The target is a DUF1902 domain-containing protein from Pseudonocardiaceae.

Target sequence: MNSTIAIMLQFDWGTGPFWVSVDGEIPYDCCPDEINEVVPLSDELIDAVAEWDERMQRTYNDDVPQDSGIQDPEEEARWKDEGRELARRLKAEVGADVRVEYAPLGGAVEIIEG

Starting binder sequence: NEIKEFLDFLAEKIKSSRSKKELREIHQILRALRKEVWKRGKSPESIEDFRRIFNLLKEIQKKLKSQ

Predicted complex (target, then binder):
Amino acid sequence: MNSTIAIMLQFDWGTGPFWVSVDGEIPYDCCPDEINEVVPLSDELIDAVAEWDERMQRTYNDDVPQDSGIQDPEEEARWKDEGRELARRLKAEVGADVRVEYAPLGGAVEIIEG
Amino acid sequence: NEIKEFLDFLAEKIKSSRSKKELREIHQILRALRKEVWKRGKSPESIEDFRRIFNLLKEIQKKLKSQ
Repeated sequence: MNSTIAIMLQFDWGTGPFWVSVDGEIPYDCCPDEINEVVPLSDELIDAVAEWDERMQRTYNDDVPQDSGIQDPEEEARWKDEGRELARRLKAEVGADVRVEYAPLGGAVEIIEG
Repeated sequence: NEIKEFLDFLAEKIKSSRSKKELREIHQILRALRKEVWKRGKSPESIEDFRRIFNLLKEIQKKLKSQ
């Protein structure tokens, strides 16, 4: 009997980018160096997600956290689109049995179809 | 104020918890609270609350890895 796994790709400050739910339990954040313990992903995808996450994490302004973020709106939009593409790649690698979602920063959760 | 009292309560729960489920619930609560603090602007109080929540989220992450 196999566990039911769902993964959401989601940026949040100070968390990992992979949000894992096992058997319908409350999701937890999973860092790129931990995700292969849950599902086998290619190094290329893991590295791409890590770079995507770090690009936004680096903008964290510890002095005024509310000023954090990619300041150029066009760059931010491209970053969000890149996250959506990474979620599609994630779905392609994990297949039909793992539910995949993408939560764009500031937007609604999107189900990523296989 | 109410946020600081709530954060004190949650910080104590994080320290004492032996439950991964409880820690994950607190993590979700803190993330939701941080979204509300984000909306309140850049007052020194809001900045401090945001920083404290950030550190508590990291503390939960470390504790979950050690269990």

All structures and outcomes here are computed: each verdict comes from how a modelled interface scores, not from an experiment.

## Variant 1

What do Q28N, R31T and F50E do to the starting binder, the first template?

Prediction: The variant scores level with the template, which stays. On helix 2, T31 gives up arginine's salt bridge to target D12, while N28 trades packing on target I26 for a hydrogen bond to the P27 backbone. On helix 3, E50 hydrogen-bonds to target Y60, where phenylalanine packed. Binder H27 also gains a bond to target D29, so gains and losses may cancel.

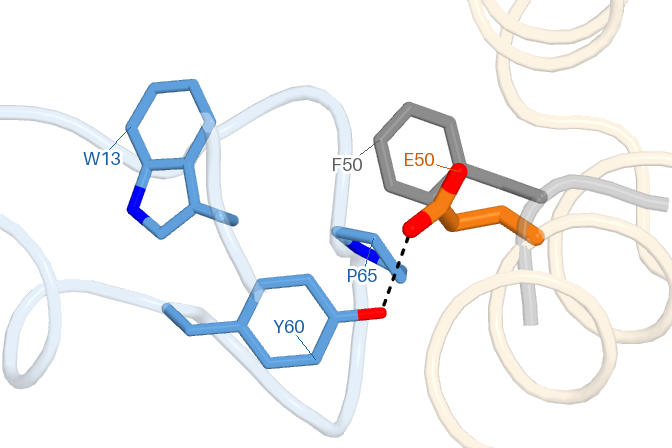
F50E beside target W13, Y60 and P65, with the old side chain gray, the new one orange and target residues blue. Only one of the repeated predictions is pictured each time, with dashes for its possible hydrogen bonds; the text follows the consensus of the predictions, so the two can differ.

## Variant 2

How does the binder fare with K42E, S46L and R51Q?

Prediction: It scores below the template. K42, in the loop between helices 2 and 3, forms a salt bridge with target D67; glutamate puts a like charge there, the likeliest cost. Q51 keeps arginine's bond to the target's D62 backbone, loses that to D63 and packs on P65. Position 46 only grazes the target either way.

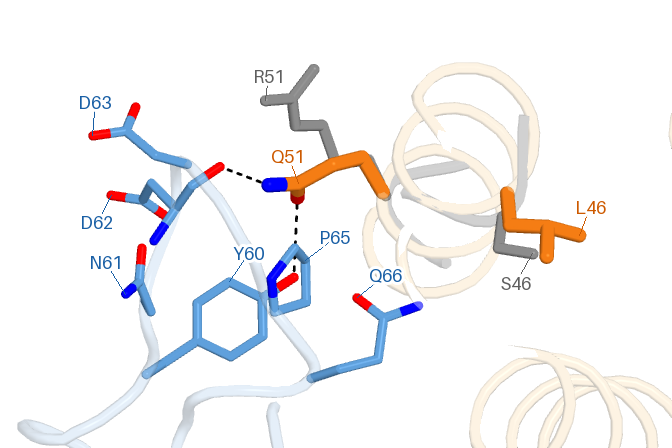
R51Q and S46L near target Y60, D62, D63, P65 and Q66.

## Variant 3

What follows from V37A, R51Y and Q61W?

Prediction: The effect is strongly negative, and the binder cannot be placed with confidence. In the template, V37 only brushes target Q66, R51 bonds to the target backbone at D62 and D63, and Q61 bonds to target D29. Bulky rings may fit these polar sites poorly, but there are no reliable new contacts to confirm it.

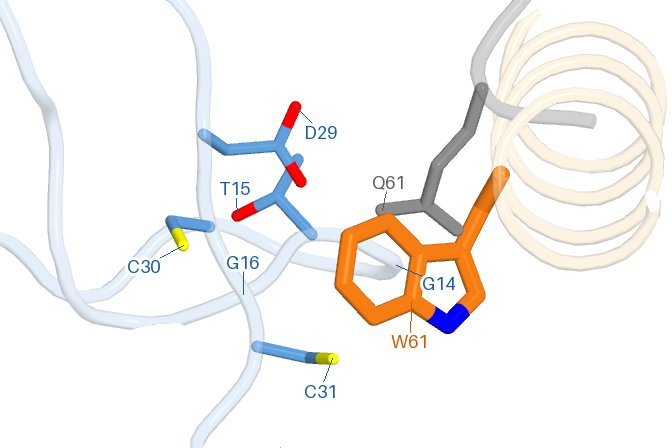
Q61W near target G14, T15, G16 and D29.

## Variant 4

Where do E25Y, K42N and K65L leave the design?

Prediction: It scores far below the template. Y25 loses most of glutamate's packing on target I26. The short, neutral N42 hardly reaches target V64 and Q66 and has no salt bridge to D67. L65 still lies against target E34 but cannot pair with its charge. The cost may be shared among these sites.

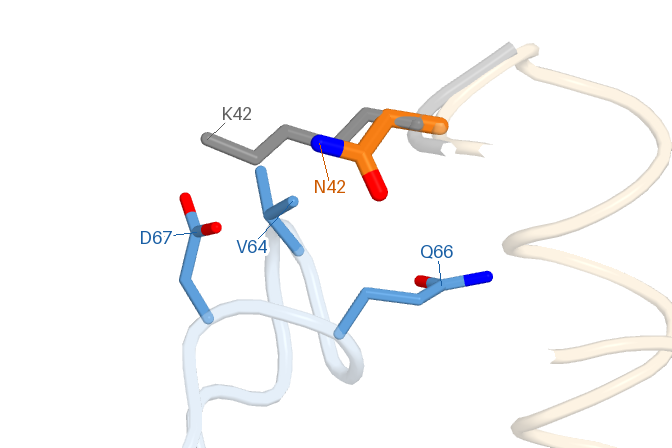
K42N beside target V64, Q66 and D67.

## Variant 5

What happens with E25L, K42R and F54M?

Prediction: The effect is about neutral, and the template stays. L25 still packs on target I26, and R42, long and positive like lysine, preserves the bridge to target D67. M54 retains target W13 but loses G14 and Y60. Binder R34 and K58 also shed packing, so the contacts do not fully explain the tie.

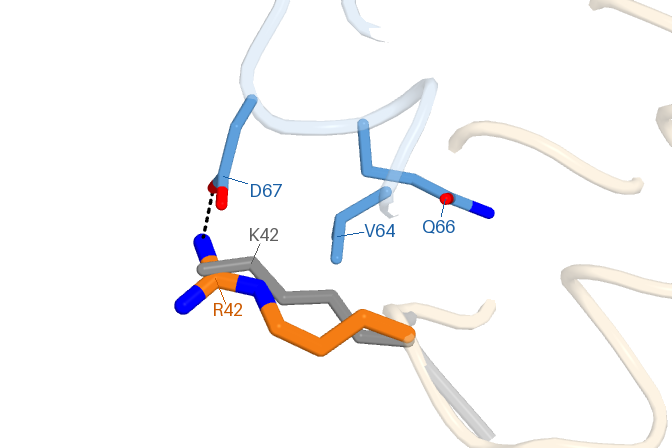
K42R beside target V64, Q66 and D67.

## Variant 6

How do R51E, F54I and K65R, all on helix 3, play out?

Prediction: The variant scores far below the template, with no dependable binding geometry. E51 would bring a negative charge toward target D62 and D63, where arginine donates hydrogen bonds. Branched I54 may not cover target W13, G14 and Y60 as the ring does. R65 keeps the charge that pairs with target E34, making it a weaker suspect.

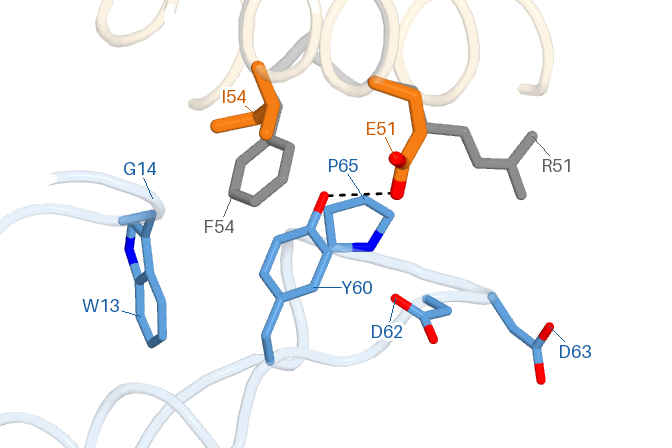
R51E and F54I near target W13, G14, Y60, D62 and D63.

## Variant 7

What is the effect of E25N, R31K, R34P and G41A?

Prediction: It is strongly negative, leaving the binder's position uncertain. In the template, R31 and R34 both pair with target D12, E25 packs on target I26, and the G41 backbone bonds to target Q66. Proline removes a charge and tends to break helices, so R34P is a plausible cause, though it is not tested alone.

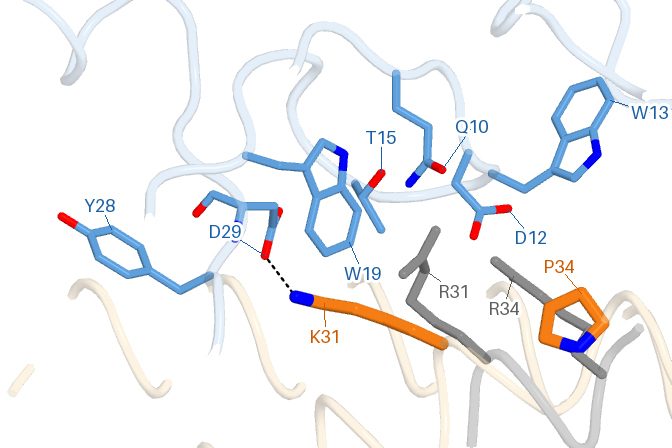
R31K and R34P near target Q10, D12, W13 and W19.

## Variant 8

How does the design respond to E25M, I47V and F50E?

Prediction: It scores far above the template and takes its place, carrying all three replacements forward. M25 packs on target I26, a natural partner for a nonpolar chain. The smaller V47 keeps target P65 but releases V64. E50 hydrogen-bonds to target Y60 while still packing on P65. Binder Q28 and R31 gain bonds to the target's P27 backbone and Q10, respectively. F50E also appears in the neutral variant 1, so the credit belongs to the combination.

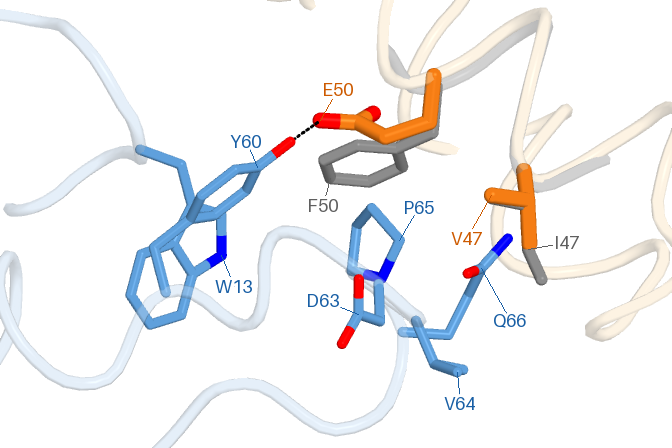
I47V and F50E near target Y60, V64 and P65.

## Variant 9

What comes of R34M, R51K, L57F and K58R?

Prediction: The effect is strongly negative, and no reliable complex emerges. Methionine cannot reproduce R34's salt bridge to target D12 or its bond to the W13 backbone. Lysine offers fewer hydrogen-bonding directions than R51. Positions 57 and 58 put larger side chains near target W13 and G14. Any of these could contribute.

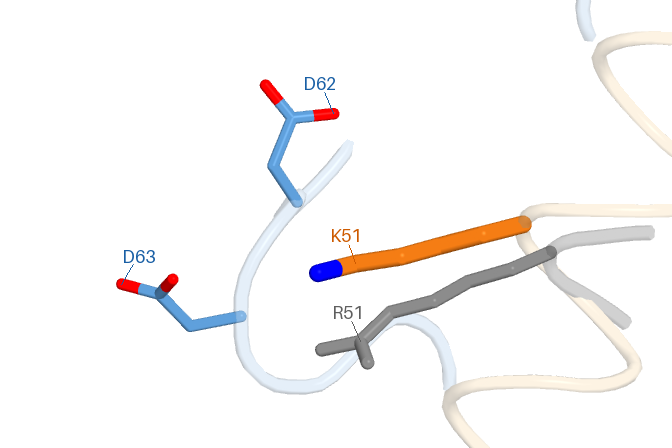
R51K beside target D62 and D63.

## Variant 10

How do Q28V, R34K and Q61S compare with the template?

Prediction: Together they score far below it. V28 cannot donate glutamine's side-chain bond to the target's P27 backbone. K34 keeps the polar contacts with target D12 and W13 but no longer packs on W13, suggesting that arginine's flat end matters. S61 still bonds to target D29. Elsewhere, binder R31 and E50 lose their bonds to target Q10 and Y60, despite some added packing by V47 and E50.

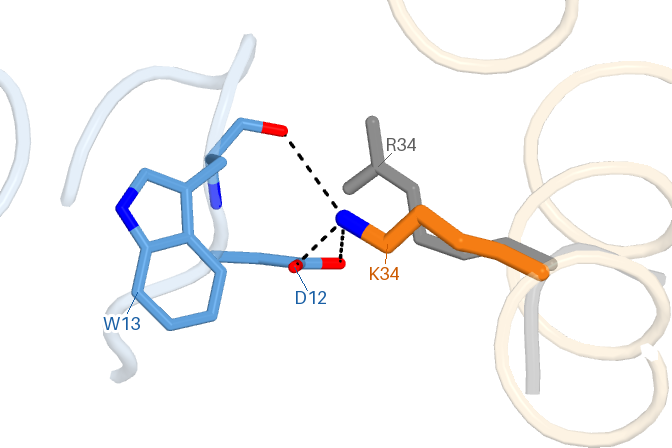
R34K beside target D12 and W13.

## Variant 11

What do R31K, E50P and K58N bring?

Prediction: The variant falls far below the template and has no trustworthy placement. Lysine may not span target Q10, D12 and W19 as R31 does, and N58 shortens a side chain that rests on target G14. P50 cannot hydrogen-bond to target Y60 and may distort helix 3.

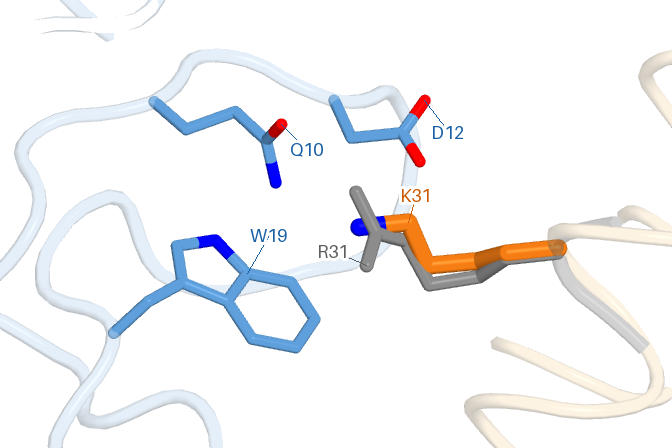
R31K beside target Q10, D12 and W19.

## Variant 12

What changes with R24Q, Q28E, E50D and L57K?

Prediction: The effect is strongly negative. Q24 still packs on target Y28, and D50 retains target Y60 and P65. E28, a poor hydrogen-bond donor, loses the target's P27 backbone. K57, replacing a marginal leucine, engages target D12 and the W13 backbone, while binder R34 loses its hold on W13. The new lysine may be competing with that arginine.

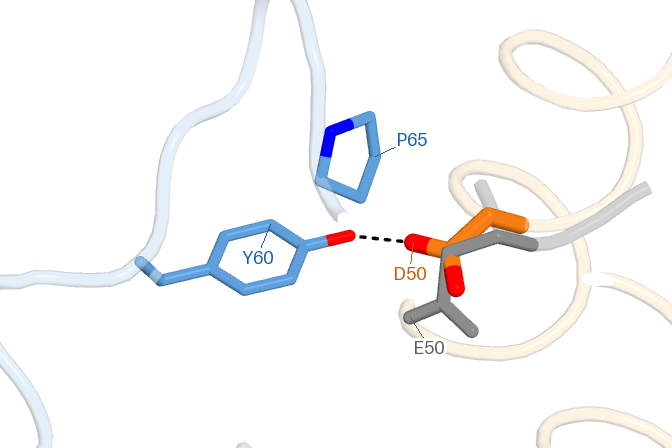
E50D beside target Y60 and P65.

## Variant 13

How does the binder do with R24V, K42R and F54I?

Prediction: It scores far below the template, without a credible modelled interface. K42R keeps the bridge to target D67 in variant 5, which shifts suspicion to the other replacements. Both put short, branched side chains, less favorable in helices, where longer ones pack on the target: position 24 on Y28, and position 54 on W13, G14 and Y60.

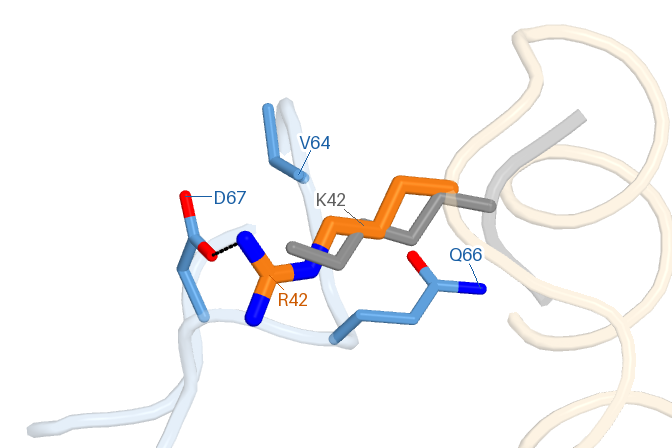
K42R beside target V64, Q66 and D67.

## Variant 14

What results from R24E, Q28F, V37I and R51M?

Prediction: The effect is strongly negative. E24 still packs on target Y28, but neither F28 nor I37 makes a lasting contact, and the bond to the target's P27 backbone disappears. M51 packs on target Y60, D62 and P65 in place of arginine's hydrogen bonds. Binder R31, E50 and K65 lose polar contacts too, and the added packing apparently cannot compensate.

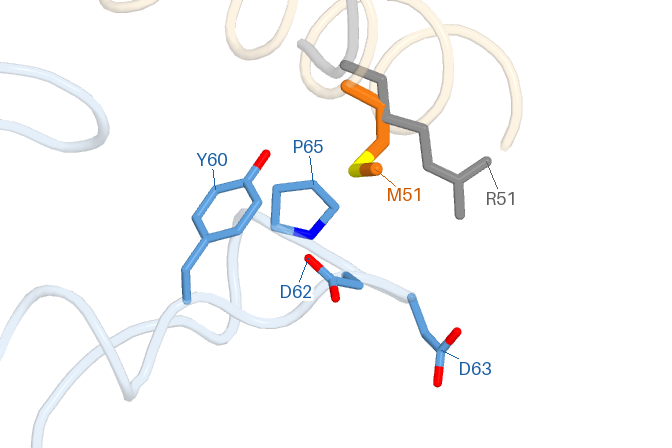
R51M beside target Y60, D62, D63 and P65.

## Variant 15

Where do R24H, H27T and R51Q take the design?

Prediction: It scores above the template, and all three replacements carry forward. H24 and T27 keep the packing on target Y28 and W19, respectively. Q51 bonds to the target's D62 backbone and packs on P65, giving up D63. It does the same in the lower-scoring variant 2, so its own contribution is unclear. Binder L57 gains target T15 while K65 loses target E34; the contacts offer no clear reason for the rise.

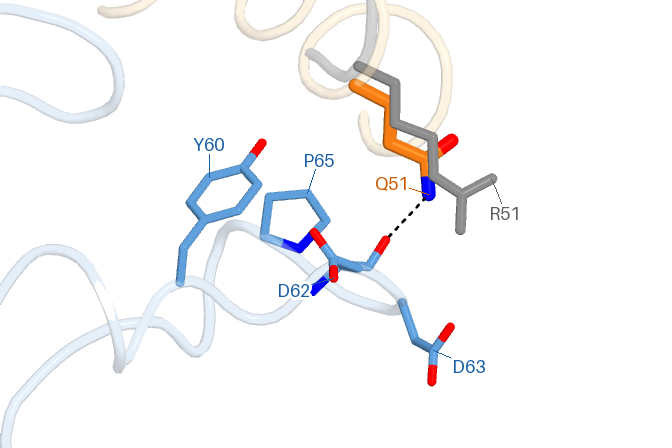
R51Q beside target Y60, D62, D63 and P65.

## Variant 16

What do E2M, Q28N, R52K and F54Y do together?

Prediction: The effect is positive, and the variant becomes the template. Positions 2 and 52 make no stable target contact before or after. N28 preserves the amide bond to the target's P27 backbone, and Y54 keeps a ring against target W13, G14 and Y60. Binder L57 shifts from target T15 to G14, while T27 and K58 lose their packing. These changes do not single out a cause.

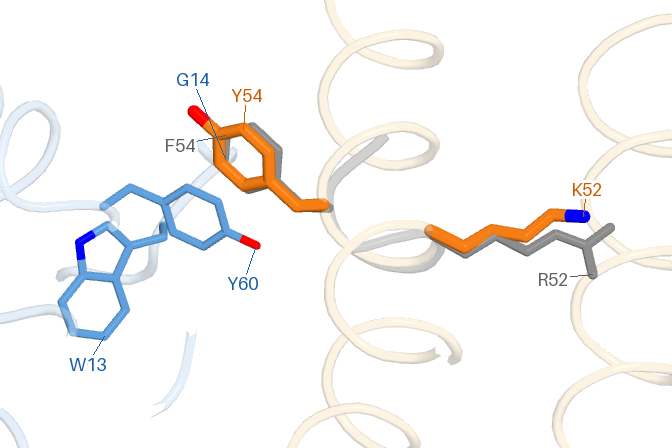
F54Y and R52K, with target W13, G14 and Y60.

## What the target favors

Variant 16 is the best design overall. It scores far above the starting binder, and its interface is predicted with confidence.

Final binder sequence: NMIKEFLDFLAEKIKSSRSKKELHMITNILRALRKEVWKRGKSPESVEDEQKIYNLLKEIQKKLKSQ

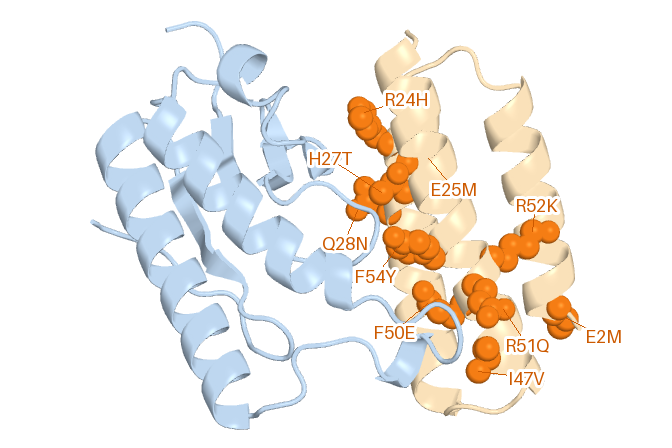
The whole final complex, with the target pale blue, the binder pale orange and side chains that differ from the start as orange spheres.

Every variant combines replacements, so these preferences are inferences. On helix 2, the predictions favor arginines at 31 and 34, which pair with target D12 and pack on its W19 and W13, although T31 appears in a neutral variant. Position 28 suits an amide that bonds to the target's P27 backbone. H24 packs on target Y28, and W38, never replaced, covers target W13, P65 and Q66. In the loop, G41 bonds to target Q66, and position 42 suits a long, positive side chain facing target D67.

On helix 3, the predictions favor V47 against target P65, glutamate at 50 for target Y60, and glutamine or arginine at 51 for the target's D62 backbone. Position 54 suits an aromatic ring across target W13, G14 and Y60, with methionine tolerated. In the final model, Q61 and K65 add polar contacts with the target's G14 backbone and D33.

The predictions argue against proline within the helices, acids at 42 or 51, isoleucine at 54, losing the amide at 28, and trading arginine for lysine at 31 or 34.